Biochemist: How does the starting nanobody sit on its target, the maintenance system killer protein?

Target: MKYRQYKTEQCGVIHFSEMLHLIAIAEERRQTLNVKAWKTDGHIVEYRGWLVHHDYWRGGYVRLKNPLNNELRLVPQIFIFEINNLTVYL

Starting binder: QLQLVESGGGLVQAGGSMRLSCAASGSISGYIMGWHRQAPGKQRELVAAIFKSRAAYDDSVKGRFTISRDNTKNTVYLQMNSLKVEDTAVYYCARDDHDDTTPNIYWGQGTQVTVSS

The two are predicted to dock like this:
């Protein structure tokens, strides 16, 4: 633990196709995700610790569920630029 | 009211190329623009989407199709190369005015693409 402040976790990258696979796995295994995405109004939103309710990739979306309050959000997959601390590239 | 008009569809031999165009009556800047297709007896499915400089493709068309747009002409394009019989479908242009909770998609009328062997 002595090096935790100095330890650099390399920010990794993930290809968009691999991101879609990761989302599908998270849904199957009921695992939470940390997602950062753009919105159409130009702001950025973060969904920390949200579950995948449905994978809508054939429609270009993922539905995220907040396990704390059961709130649902529909997120265009092309808006996602970071997932689990990995930068999404196309 | 926003109008999306597709053009450029038709009959083409397998292995050939075709370019679809979608003219919008309003702005496309700042929106997700996409091409969807619907084959007979199938559900409509996303083929390609574009947002700013980012483009994403269904795996079945990746490397063969290219989505692009010209914001000054409010026009979206789909360049389709190495066409296969499986690409036969009605192709729809779409603008997604996405809400945080529901999709809000405006559709064009569609243009038929038929790939013959």

Structural biologist: Every structure and effect on binding here comes from computation, not experiment. Numbering runs sequentially along each chain, without an antibody scheme. The binder's Ile32 in CDR1 and Phe51, Arg54 and Ala56 in CDR2 gather around target Ile78, while CDR3 lies against target Tyr61 and Leu74.

Biochemist: The binder's Asp96, in CDR3, packs against target Tyr61 and hydrogen-bonds to it. How would Asp96 to Ile change engagement?

Structural biologist: Predicted engagement weakens greatly, so the starting design remains our reference, the best so far. No reliable pose emerges, perhaps because isoleucine cannot supply that hydrogen bond.

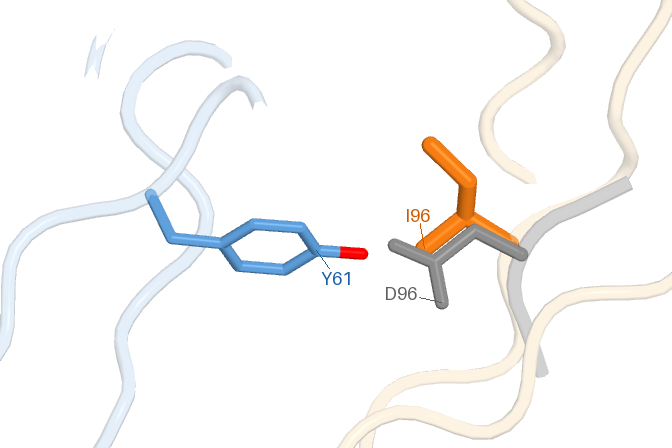
Asp96 to Ile near target Tyr61, with the old side chain gray, the new one orange and the target blue. These views use one predicted model apiece and draw its polar contacts as dashes; a bond that most other predictions lack is treated as absent in the text.

Biochemist: Binder Arg54 rests on target Trp38, Ile78 and Leu90 and hydrogen-bonds to the backbone of Ile78 and Ile80. Is Arg54 to Pro a better binder?

Structural biologist: No, it is predicted worse, and its placement is uncertain. Proline lacks arginine's reach and hydrogen-bond donors, which probably matter here.

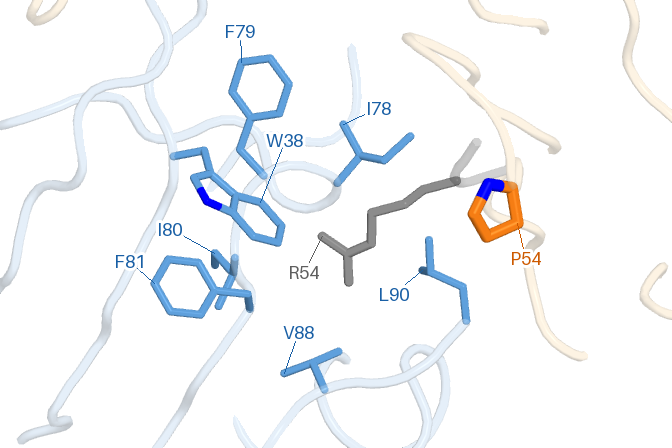
Arg54 to Pro near target Trp38, Ile78, Ile80 and Leu90.

Biochemist: Binder Ala56 touches target Phe16 and Ile78. How does Ala56 to Gln rank against the reference?

Structural biologist: The variant is predicted stronger and becomes the reference. Glutamine keeps both contacts and hydrogen-bonds to target Gln77, so its longer, polar side chain likely helps. Binder Arg54 also gains a bond to the backbone of target Val88.

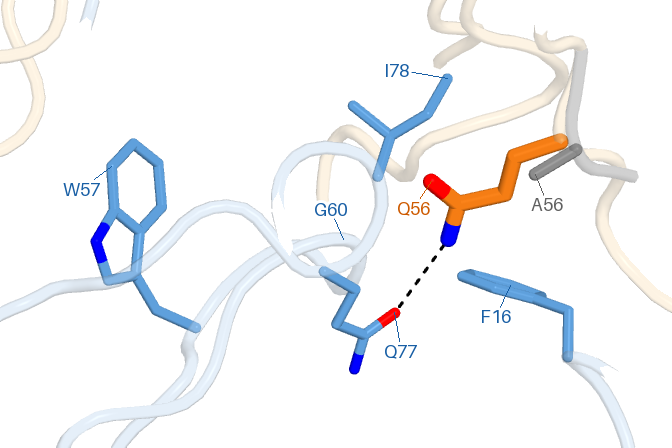
Ala56 to Gln near target Phe16, Gln77 and Ile78.

Biochemist: Would Gln56 to Tyr, Asp100 to Leu and Thr102 to Val disrupt binding? Gln56 has those contacts, Asp100 makes a salt bridge with target Lys39 and a backbone bond with target Leu74, and Thr102 grazes that leucine.

Structural biologist: Yes, predicted binding is severely disrupted, with no dependable pose. Losing the glutamine's hydrogen bond and the salt bridge could explain it, but the effects cannot be separated.

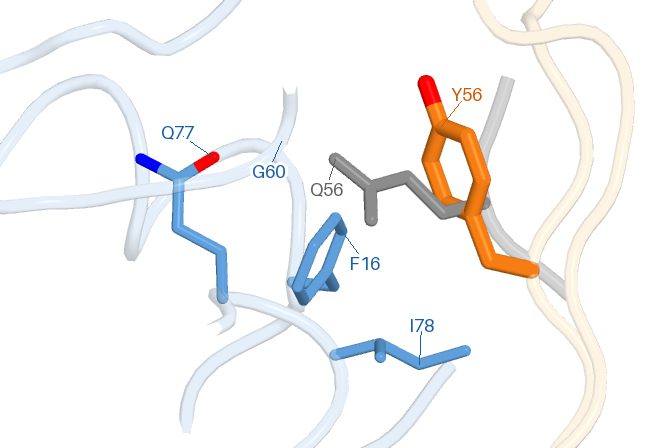
Gln56 to Tyr near target Phe16, Gln77 and Ile78.

Biochemist: Binder Phe51 lies against target Trp38, Ile78 and Phe79. What does Phe51 to Tyr do to engagement?

Structural biologist: Computed engagement is about unchanged, and the reference keeps phenylalanine. Tyrosine meets the same residues, suggesting that the ring does the work.

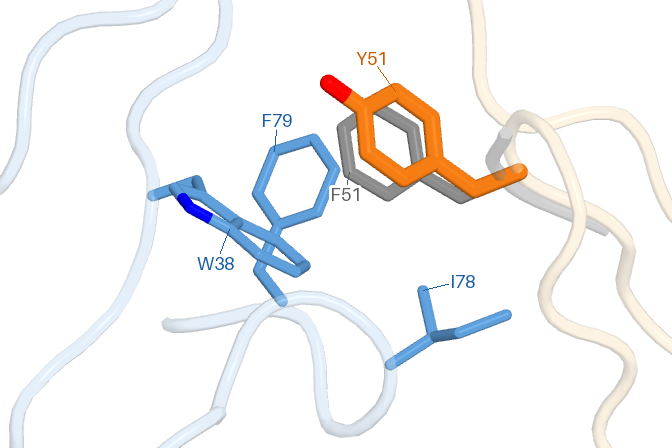
Phe51 to Tyr near target Trp38, Ile78 and Phe79.

Biochemist: Binder Ala55, in CDR2, only brushes target Ile78 and Leu90. Is Ala55 to Phe an improvement?

Structural biologist: No, it is predicted worse. The larger side chain still only brushes them, so the contacts do not explain the drop.

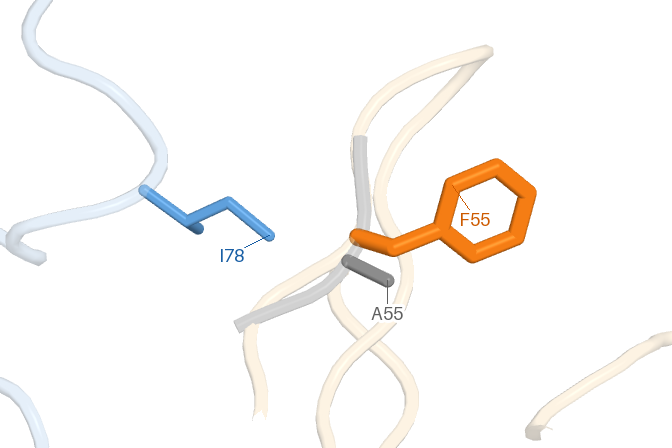
Ala55 to Phe near target Ile78.

Biochemist: Binder Arg54 now bonds to the target backbone at Ile78, Ile80 and Val88. Which binds more strongly, Arg54 to Glu or the reference?

Structural biologist: The reference, by a wide predicted margin. The variant cannot be placed reliably. Backbone carbonyls need hydrogen-bond donors, so a carboxylate probably suits this site poorly.

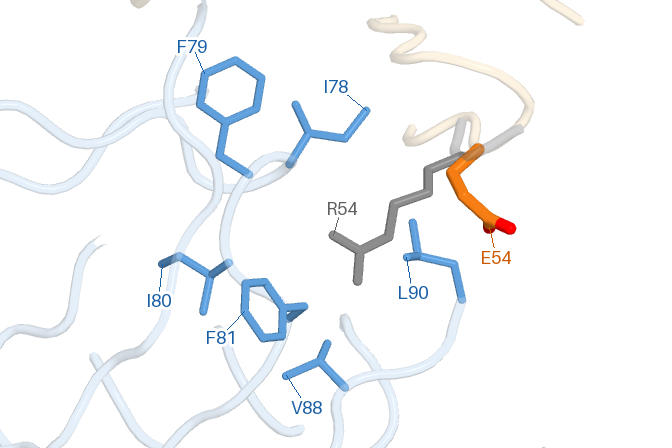
Arg54 to Glu, overlaid on the earlier pose, near target Ile78, Ile80 and Val88.

Biochemist: In CDR3, Thr101 skims target Arg63 and residues 72 to 74, Pro103 rests on target Leu74, and Ile105 grazes target Tyr61. Would Thr101 to Ile, Pro103 to Leu and Ile105 to Thr disrupt binding?

Structural biologist: No, predicted binding improves greatly, and all three join Gln56 in the reference. Ile101 bonds through its backbone to target Arg63, Leu103 packs against target Arg58 and Tyr61, and Thr105 hydrogen-bonds to that same Arg58.

Elsewhere in the binder, Asp96 gains a salt bridge to target Arg58, Asp59 a bond to target Ser17, and Gln56 one to target Ile78's backbone. Phe51 leaves target Trp38, while Arg54 and His98 lose their bonds to target Val88 and Leu74, respectively. Recruiting target Arg58 plausibly outweighs those losses, though no single substitution can take the credit.

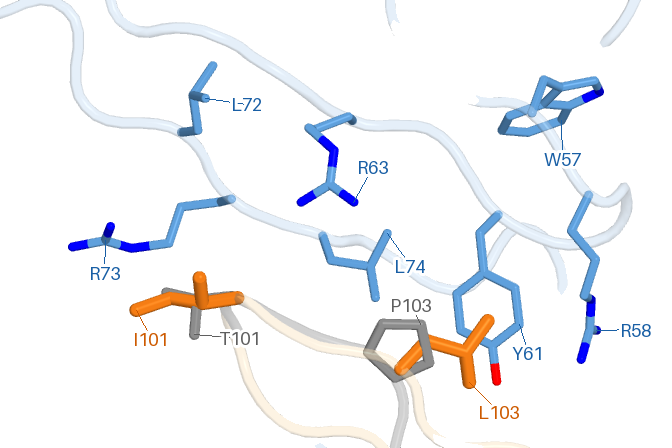
Pro103 to Leu and Thr101 to Ile near target Arg58, Tyr61, Arg63 and Leu74.

Biochemist: How would Ala49 to Met, Ile50 to Phe and Asp96 to Tyr affect engagement? The first two positions, in CDR2, hardly reach target Ile78, while Asp96 holds target Arg58 and Tyr61.

Structural biologist: Modelled engagement falls sharply, leaving no trustworthy pose. The loss of aspartate's charge may contribute, as may crowding in CDR2.

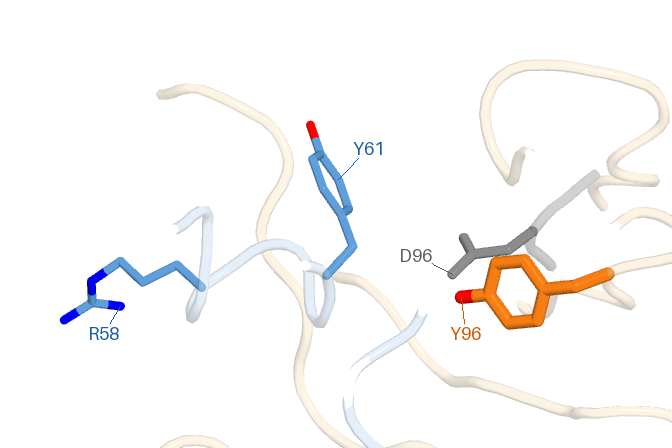
Asp96 to Tyr near target Arg58 and Tyr61.

Biochemist: Is a variant with Ile32 to Val, Ile50 to Val and Asp100 to Ser better? Ile32 contacts target Pro76, Ile78 and Phe79, Ile50 skims target Ile78, and Asp100 pairs with target Lys39.

Structural biologist: No, it is predicted worse. Val32 reaches only target Phe79, and Val50 stays peripheral. Ser100 keeps the backbone bond to target Leu74 but has no salt bridge. Thinner packing and the missing charge may both count.

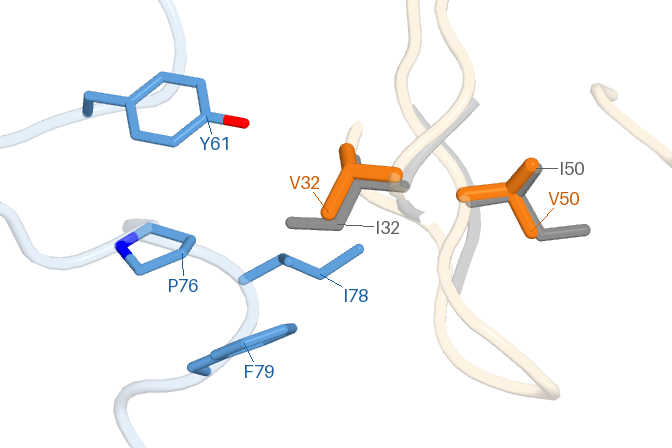
Ile32 to Val and Ile50 to Val near target Pro76, Ile78 and Phe79.

Biochemist: Rank Gln56 to Asn, His98 to Tyr and Leu103 to Val against the reference. Gln56 bonds to target Gln77 and Ile78, and Leu103 covers target Arg58 and Tyr61. His98, in CDR3, bonds to target Thr40 and touches target Tyr61, Pro76 and Phe79.

Structural biologist: The reference is predicted far stronger. Asn56 loses both hydrogen bonds, and Val103 trades target Arg58 for Leu74. Tyr98 packs more widely but bonds to target Leu74's backbone instead of Thr40. Extra packing apparently cannot offset the losses.

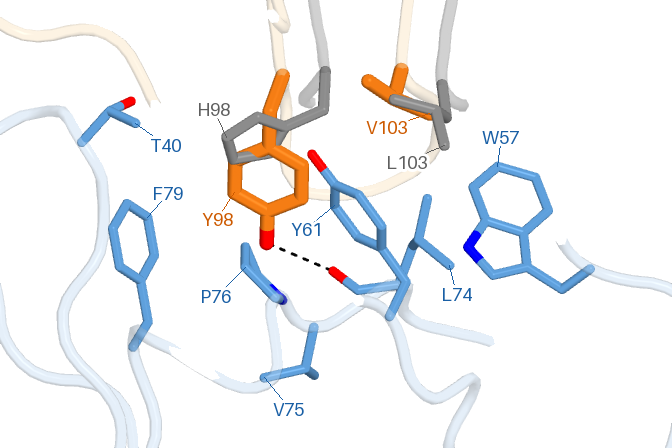
His98 to Tyr and Leu103 to Val near target Thr40, Tyr61 and Leu74.

Biochemist: Would Ala55 to Leu, Asp96 to Asn and Asp99 to Glu disrupt binding? Ala55 brushes target Ile78 and Leu90, Asp96 engages target Arg58 and Tyr61, and Asp99, in CDR3, grazes target Leu74.

Structural biologist: Yes, the predicted damage is large, and the pose is unresolved. Neutral asparagine cannot form the salt bridge, a plausible cause, although the other substitutions may share the blame.

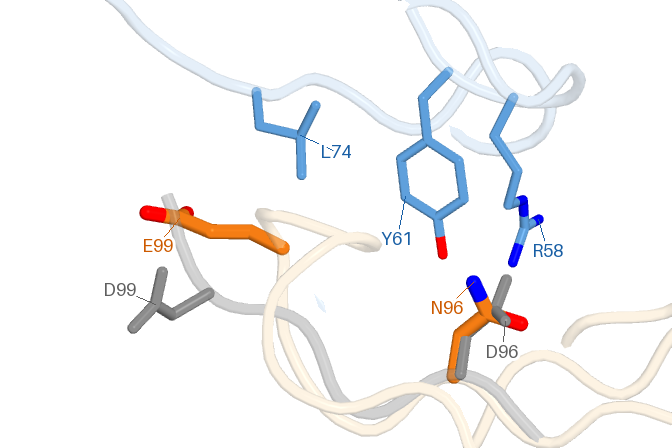
Asp99 to Glu and Asp96 to Asn, overlaid on the earlier pose, near target Arg58, Tyr61 and Leu74.

Biochemist: How would Ala49 to Val, Phe51 to Tyr and Asp100 to Glu change engagement? Ala49 skims target Ile78, Phe51 covers target Ile78 and Phe79, and Asp100 holds target Lys39 and Leu74.

Structural biologist: Predicted engagement weakens. Those contacts persist, and Glu100 even adds a salt bridge to target Arg73. However, binder Arg54, Gln56 and His98 lose hydrogen bonds to target Ile80, Ile78 and Thr40, respectively, suggesting a poorer overall fit.

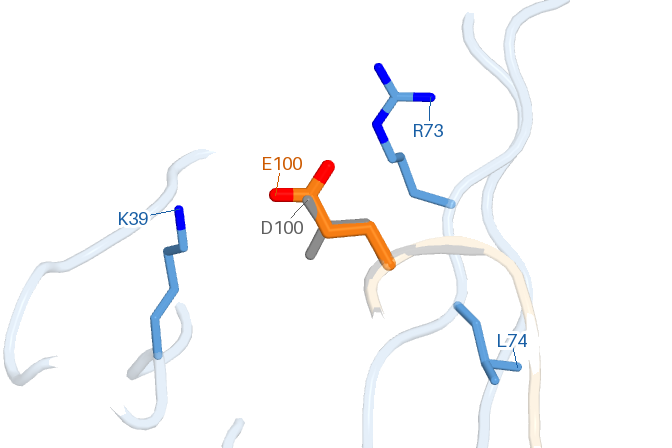
Asp100 to Glu near target Lys39, Arg73 and Leu74.

Biochemist: Do Phe51 to Ile, His98 to Ile and Thr105 to Gln make a better binder? Phe51 has that same packing, while His98 and Thr105 bond to target Thr40 and Arg58, respectively.

Structural biologist: No, it is predicted far worse. Ile51 keeps the packing, but Ile98 loses target Thr40 and Phe79, and Gln105 finds no lasting partner. The binder's Asp96 salt bridge and Gln56 bond to target Ile78 also disappear, so a weakened polar network is a likely reason.

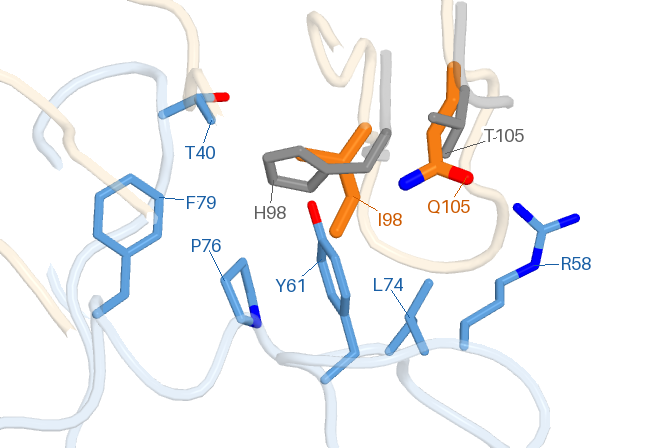
His98 to Ile and Thr105 to Gln near target Thr40, Arg58 and Tyr61.

Biochemist: With binder Phe51 now touching just target Ile78 and Phe79, how does Phe51 to Tyr alone rank?

Structural biologist: The two look equivalent in prediction, so the reference stands. The ring contacts remain, again suggesting that either aromatic fits, although binder His98 and Ile101 lose their bonds to target Thr40 and Arg63.

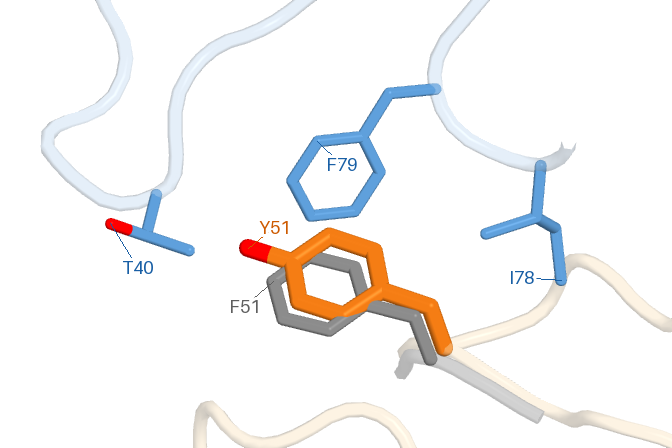
Phe51 to Tyr near target Thr40, Ile78 and Phe79.

Biochemist: Would Gln56 to Ala, Asp97 to Glu and His98 to Phe disrupt binding? Gln56 bonds to target Gln77 and Ile78, His98 bonds to target Thr40, and neighbouring Asp97 has no stable target contact.

Structural biologist: Yes, predicted binding suffers. Ala56 and Phe98 pack without those hydrogen bonds, and Glu97 stays unengaged. Binder Phe51 also leaves target Ile78, and Arg54 leaves target Trp38. Removing glutamine probably contributes, given its earlier benefit alone.

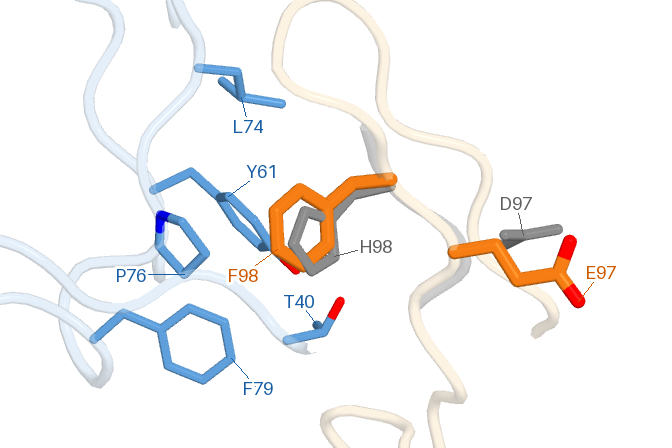
His98 to Phe and Asp97 to Glu near target Thr40, Tyr61 and Phe79.

Biochemist: Binder Asp99 only grazes target Leu74. How would Asp99 to Phe change engagement?

Structural biologist: Predicted engagement weakens greatly, with no convincing pose. So slight a contact does not explain that; aspartate may help shape CDR3.

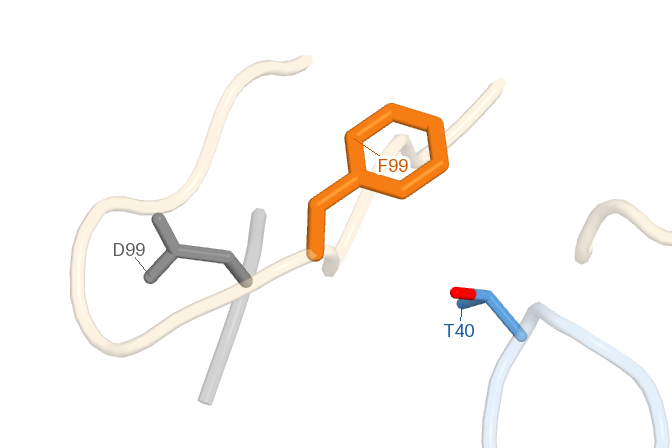
Asp99 to Phe near target Thr40.

Biochemist: Which design is best overall?

Structural biologist: The one carrying Ala56 to Gln, Thr101 to Ile, Pro103 to Leu and Ile105 to Thr. It is predicted to bind far better than the start, with a confidently modelled interface.

Final binder: QLQLVESGGGLVQAGGSMRLSCAASGSISGYIMGWHRQAPGKQRELVAAIFKSRAQYDDSVKGRFTISRDNTKNTVYLQMNSLKVEDTAVYYCARDDHDDITLNTYWGQGTQVTVSS

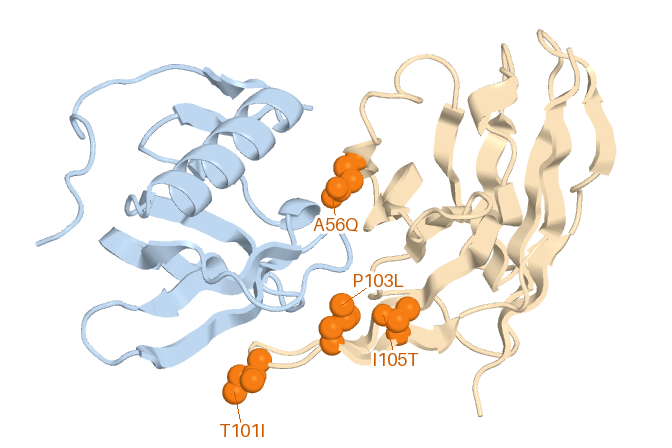
The final complex, with the target pale blue, the binder pale orange and the substituted side chains as orange spheres.

Biochemist: What does this target want from a binder?

Structural biologist: The predictions favor hydrophobic packing around target Ile78 and Phe79, supplied by binder Ile32 and an aromatic ring at 51. Beside it they favor long hydrogen-bond donors: Arg54 for the target backbone and Gln56 for target Gln77.

In CDR3, they favor Asp96, Leu103 and Thr105 around target Arg58 and Tyr61, a polar ring at His98, and Asp100 opposite target Lys39, though most of that evidence comes from combined substitutions. They argue against hydrophobic replacements for binder Asp96 or Asp99, proline or an acid at 54, and bulk at 55.